# Side-chain edits to a minibinder against Group-specific protein

A tyrosine projecting from a helix of the target, Group-specific protein, offered a broad aromatic surface to an 88-residue minibinder. A lysine, an alanine and a loop leucine continued the site alongside it.

Target sequence, possibly a single domain: MYSTLQYFFKAYCTLSVHEEEIAEAMKEFLEQEEQENIQNLQEELLHICEDEAWEEGCVLAAKYGNRIWSLEETKNHLEIFMQLLHTKKA

Starting binder: SEKIINVNFEDSDKLEELIEAIEKYSDPDSEDGKAFARVLREAKRRGIKKGEVIVSKNELALIIGGKLIIEVDYPNAQEYIAPAAINN

Structure prediction before any mutation:
């Protein structure tokens, strides 16, 4: 269960209407959340990537983030999230 | 049945009373209250003027412009989140 990604969608993505705002929402998450939550999210995203569980990402975006993503869009967004999280860690 | 709190985001004092109540009575093992509170603060920051908080038995929901924005589990919501303190 991807509880931190679920929280991210609920707390940061529910008011967003444009795809470019999603990367900004992740940057806000990185600025505002504690390192434990940042690390938990990074681990969840890696798990999705390793399992190729992109359909679960689509479900979370729709259910908790008020957005309909294709599988390709989901993969693209979550990979951008991983890049942003990796930059912060480094 | 459900109860409705009409939220005026321009009334900062009443909005903060609602947010404080939501955070105070939220399940400490869940981030749902924190998420709901953040969305309320973000709606105000974005210049949204009005919304509705729907208080069900075990859920909170925020409606803005007729659209469901966020819905979270909130055990015993109707016991703790009082509409009279927030409406006008």

All structures and effects on binding described here came from computation, and none from experiment.

The binder's second helix lay across target Y7, K10, A11 and L15, while its fourth strand met target K10, T14, L15 and N66. Each variant carried one edit and was compared with the baseline, the best design up to that point.

## A35S

A35S was predicted to hurt binding severely. Binder A35, in the second helix, had rested against target Y7 and A11, whereas the serine variant could not be placed reliably on the target. A hydroxyl was probably costly to bury against these nonpolar surfaces. The starting design remained the baseline.

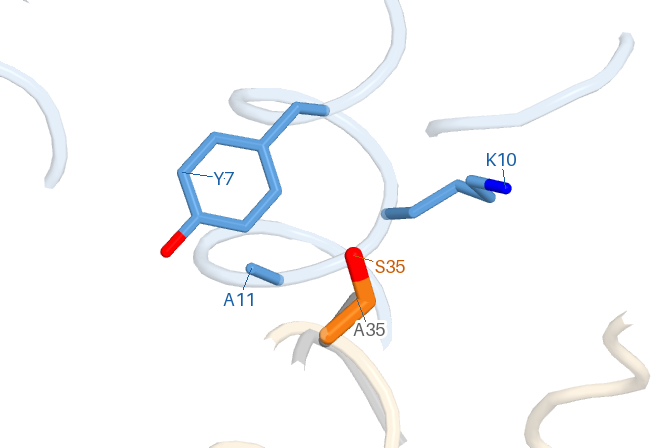
A35S beside target Y7, K10 and A11, with the old side chain gray, the new one orange and target residues blue. Each close-up shows one of several predicted models, with close polar atoms joined by dashes; some don't hold up in repeat predictions, and the text doesn't count them.

## I64V

I64V seemed to diminish predicted affinity sharply and was set aside. Binder I64, in the third strand, only grazed target L15, yet removing one carbon left the bound arrangement uncertain. So slight a contact did not explain the loss, although packing within the binder may have mattered.

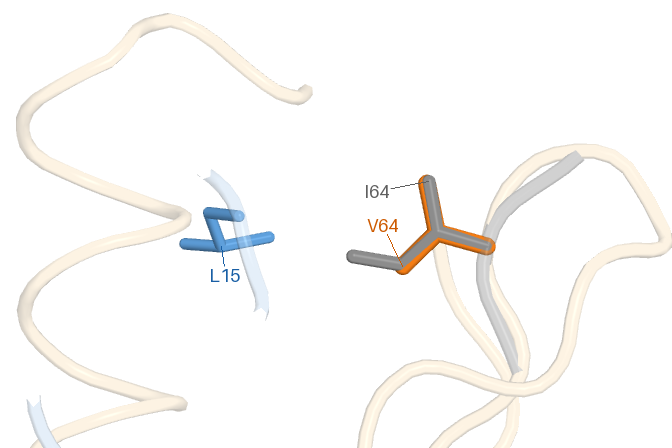
I64V shown with target L15.

## E42L

With E42L, binding would be expected to suffer greatly, so the glutamate stayed. Binder E42, in the second helix, lay against target L15 and near the like charge of target E28. Leucine removed that possible repulsion and offered a nonpolar surface, but no dependable complex emerged. The contacts did not show why.

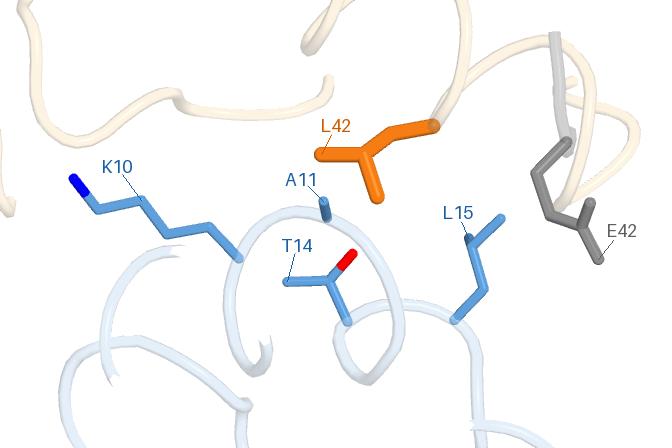
E42L with target K10, A11, T14 and L15.

## A35L

A35L badly hurt modelled binding and was dropped. The fit of alanine against target Y7 and A11 gave way to an unresolved complex. Leucine was probably too bulky, which together with the serine result suggested a need for something both small and nonpolar.

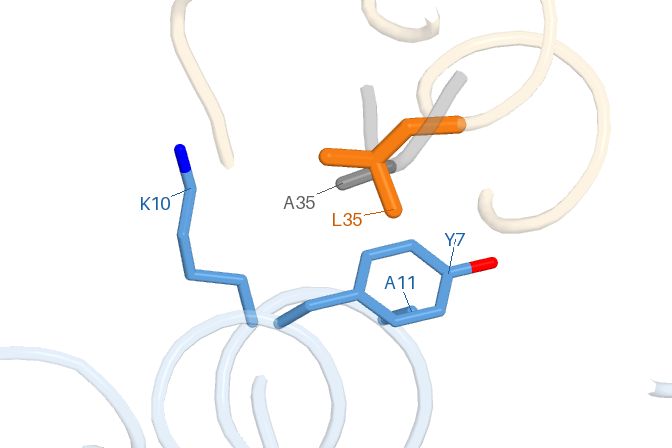
A35L beside target Y7, K10 and A11.

## E42K

E42K appeared to lower computed affinity steeply, and the baseline stood. Lysine could in principle have kept glutamate's contact with target L15 while pairing with target E28, but the variant found no convincing placement. Reversing the charge did not rescue this position any more than removing it had.

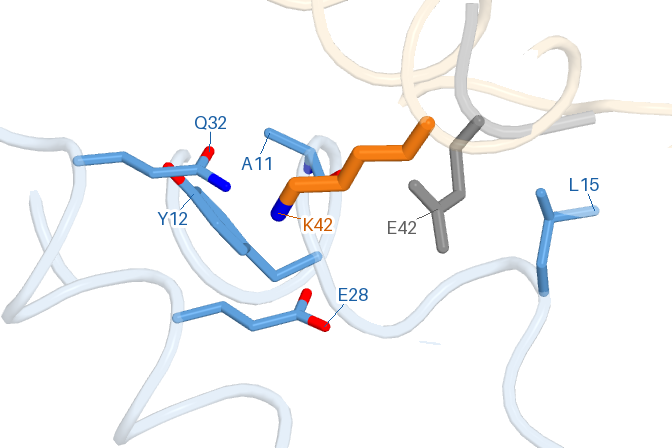
E42K with target A11, Y12, L15, E28 and Q32.

## I70E

If I70E were made, the prediction was that binding would be heavily compromised. Binder I70, in the fourth strand, had leaned on target K10. Glutamate gave no trustworthy complex despite its complementary charge, suggesting that this position relied on the lysine's hydrocarbon stem. The edit was not kept.

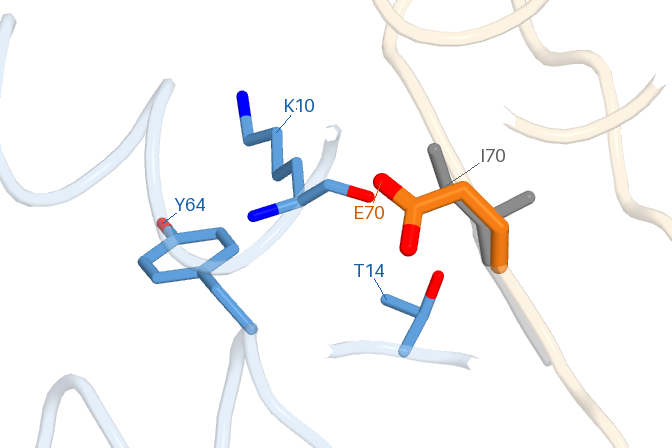
I70E near target K10, T14 and Y64.

## R46E

R46E did considerable harm to predicted binding and was discarded. Binder R46, in the second helix, had covered target L15 and hydrogen-bonded to its backbone. With glutamate, the binding mode became unclear, probably because the shorter, acidic side chain could not donate that bond.

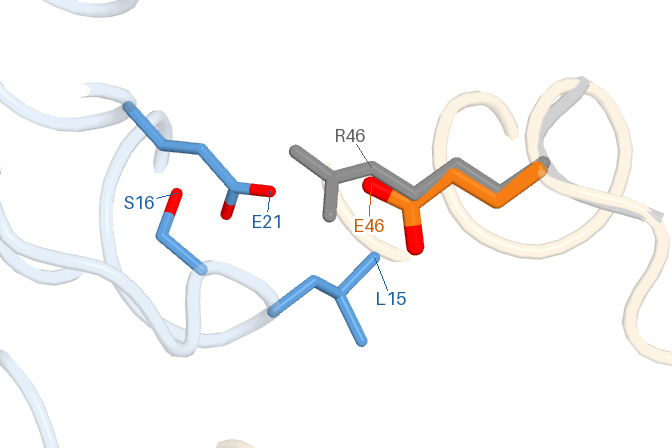
R46E with target L15, S16 and E21.

## I70L

I70L seemed to enhance predicted affinity greatly and became the new baseline. Leucine sat against target K10 just as isoleucine had, so the contacts alone did not explain the gain. Moving the branch away from the backbone may have improved the fit while preserving the nonpolar character that glutamate lacked.

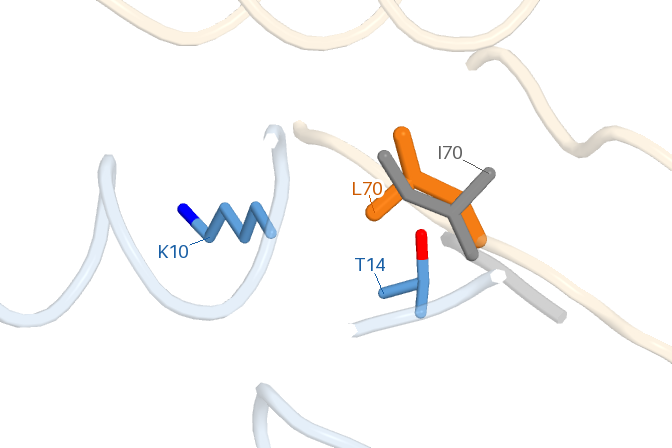
I70L beside target K10 and T14.

## V39S

Adding V39S would be expected to weaken binding substantially, and valine was retained. Binder V39, in the second helix, had spanned target A11 and L15, but the serine variant had no well-defined bound position. A small polar group was probably a poor cover for this hydrophobic patch.

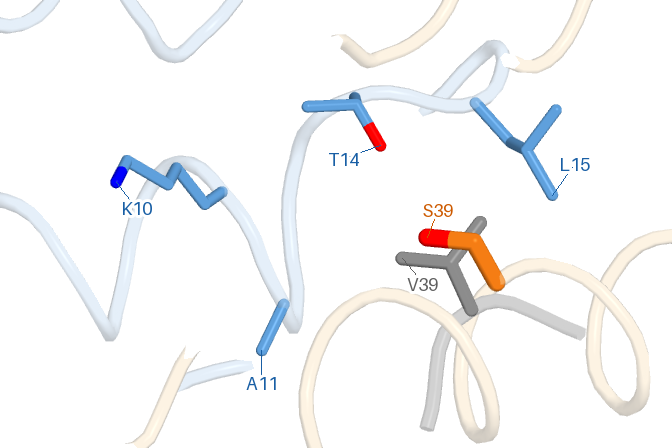
V39S with target K10, A11, T14 and L15.

## V39F

V39F was computed to hurt binding severely and was not adopted. Phenylalanine was nonpolar like valine, yet no reliable complex preserved the contacts with target A11 and L15. Its ring likely crowded the space, implying that size mattered here as well as hydrophobicity.

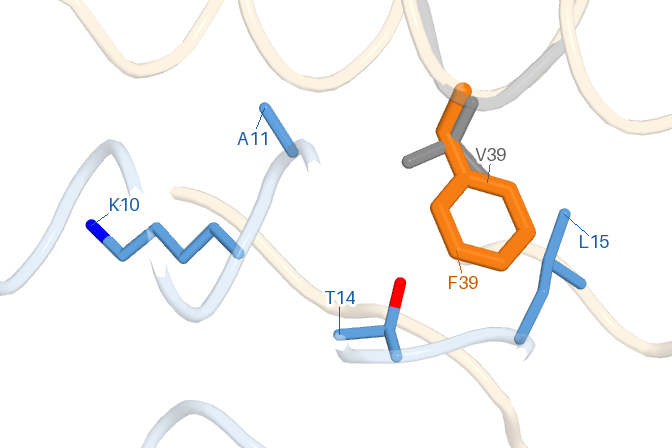
V39F near target K10, A11, T14 and L15.

## R38Y

R38Y appeared to cut modelled affinity drastically, leaving the baseline in place. From the second helix, binder R38 had pressed against target A11 and Y12 and formed a salt bridge with target E28. It also hydrogen-bonded to target Y12, Q32 and the A11 backbone. The tyrosine variant could not be positioned with confidence, presumably because a neutral ring could not replace arginine's charge and spread of hydrogen-bond donors.

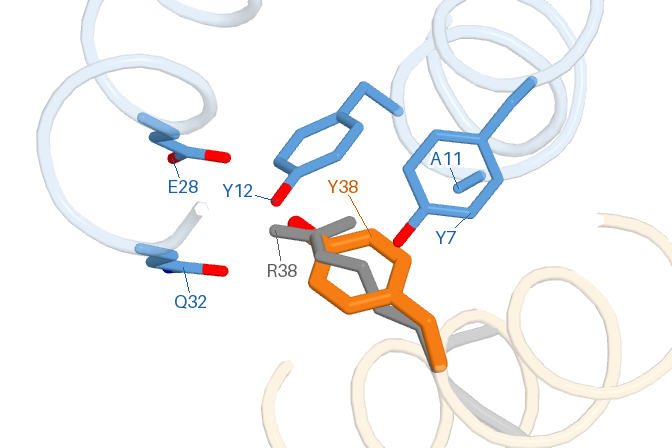
R38Y among target Y7, A11, Y12, E28 and Q32.

## E31L

With E31L, binding would be expected to improve, and this edit joined I70L in the baseline. Binder position 31, in the second helix, lay against target Y7 both before and after. Leucine probably suited the aromatic ring better than glutamate, whose charge is costly to shield from water.

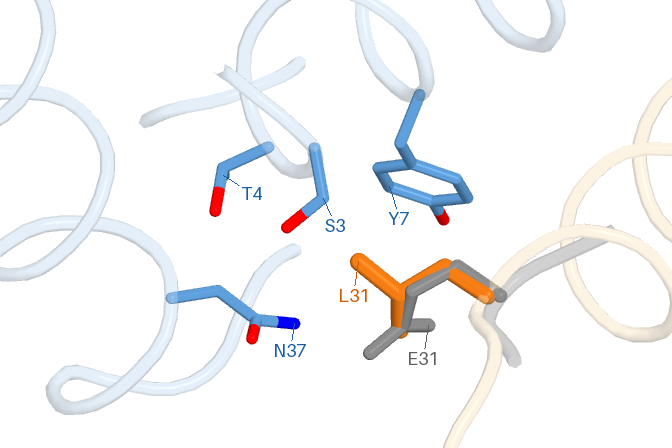
E31L with target S3, T4, Y7 and N37.

## L31V

L31V strongly impaired predicted binding, so leucine stayed. Valine still met target Y7, and no lost contact accounted for the drop. Being shorter than both leucine and glutamate, it may have covered the ring less well, and its branching next to the backbone is less favorable in a helix.

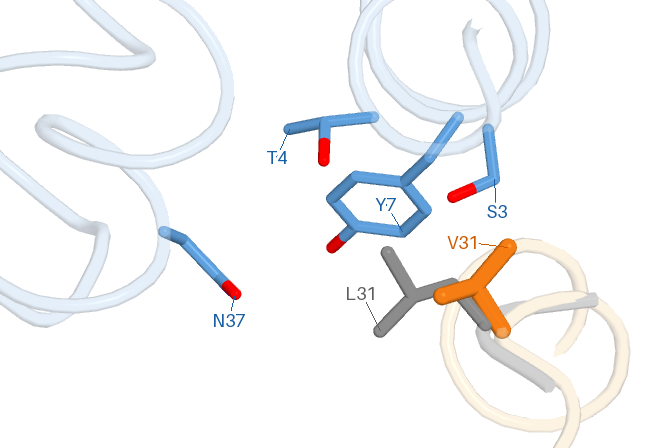
L31V beside target S3, T4, Y7 and N37.

## K34W

K34W seemed to diminish computed affinity and was left out. Binder K34, in the second helix, had run along target Y7 and formed a salt bridge with target E33. Tryptophan lost the bridge and only brushed Y7, so its larger surface apparently went unused.

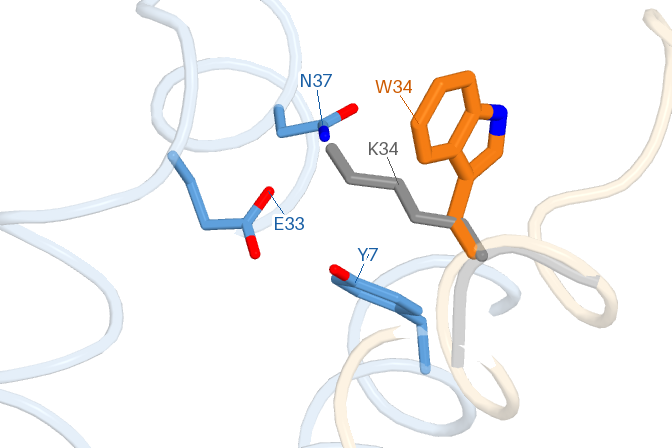
K34W with target Y7, E33 and N37.

## I69S

If I69S were made, predicted binding would be essentially untouched, and the baseline was kept. Binder I69, in the fourth strand, had rested on target T14 and L15 and made a backbone hydrogen bond to target N66. Serine made only glancing contact with these residues, suggesting that the original interactions contributed little overall.

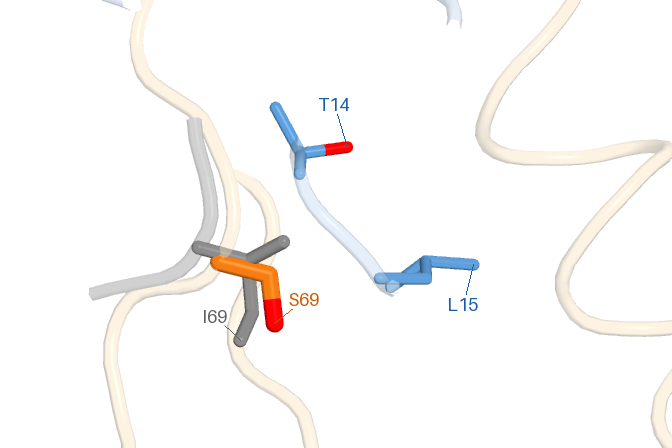
I69S beside target T14 and L15.

## I69T

I69T appeared to leave modelled affinity intact and was not carried forward. Threonine only skimmed target T14 and L15 and lacked the bond to target N66, while binder V39 gained contact with T14. That may have compensated, although the serine result pointed more simply to a tolerant position.

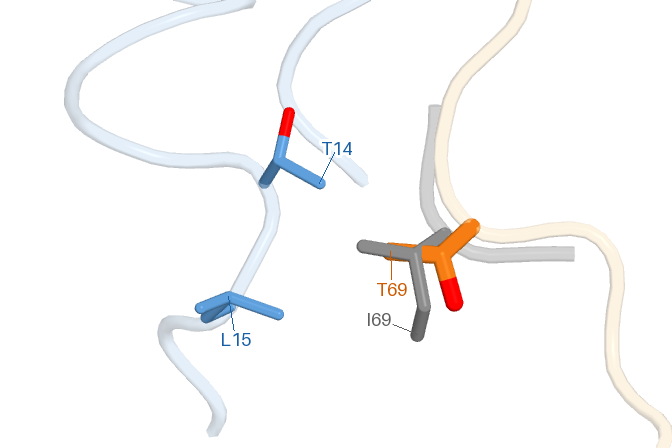
I69T shown with target T14 and L15.

## E42H

E42H was predicted to hurt binding greatly and was rejected. In this baseline, binder E42 still lay on target L15 but was no longer close to target E28. Histidine, like leucine and lysine, left the complex poorly defined. Glutamate may have stabilized the binder's own helix, but its contacts with the target did not explain the preference.

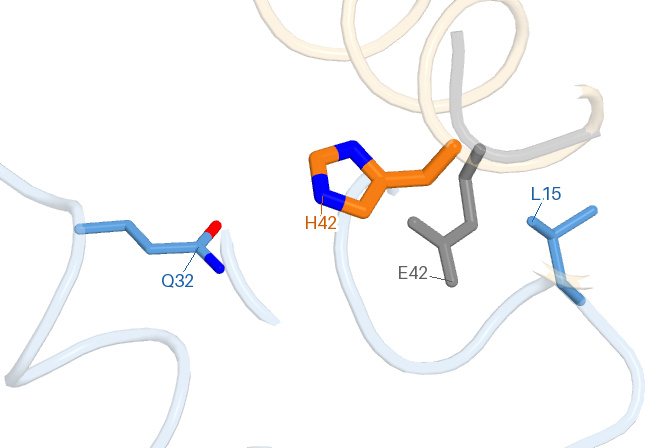
E42H near target L15 and Q32.

## K34Q

K34Q seemed to reduce predicted affinity sharply, and lysine was retained. Glutamine lost the salt bridge to target E33 and made only faint contact with target Y7 and N37. Both neutral replacements thus suggested that the position needed lysine's positive charge, its long hydrocarbon stem, or both.

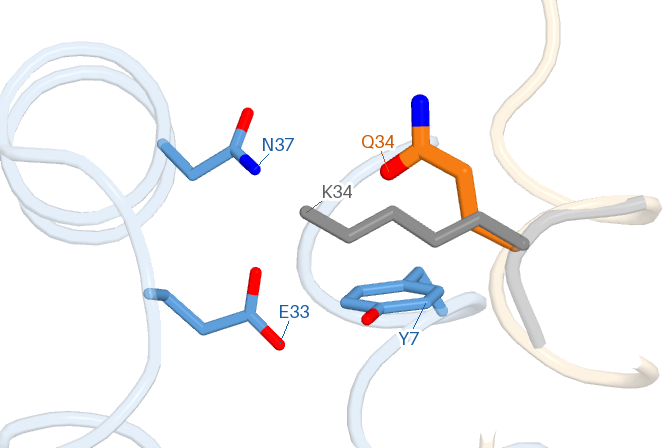
K34Q beside target Y7, E33 and N37.

## The resulting design and the target's preferences

The best design combined E31L and I70L. Its predicted binding was far better than that of the starting design, and its interface was modelled with confidence.

Final binder: SEKIINVNFEDSDKLEELIEAIEKYSDPDSLDGKAFARVLREAKRRGIKKGEVIVSKNELALIIGGKLILEVDYPNAQEYIAPAAINN

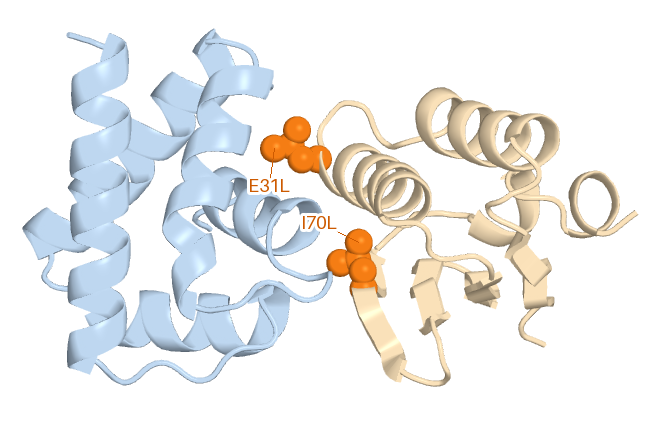
The whole final complex, with the target pale blue, the binder pale orange and the side chains changed by E31L and I70L as orange spheres.

The predictions favored a closely fitted nonpolar surface on the binder: leucine at 31 against target Y7, alanine at 35 against Y7 and A11, valine at 39 across A11 and L15, and leucine at 70 against K10. They disfavored polar or bulky replacements at 35 and 39, valine at 31 and a negative charge at 70.

Around this surface, they favored long, positively charged binder side chains: K34 paired with target E33, R38 engaging target E28, Y12, Q32 and the A11 backbone, and R46 reaching the backbone of target L15. Binder E42 and I64 were best left alone despite their modest contacts, whereas position 69 accepted small polar residues. Binder D32 formed a salt bridge with target K10 but was never varied, so its importance remained untested.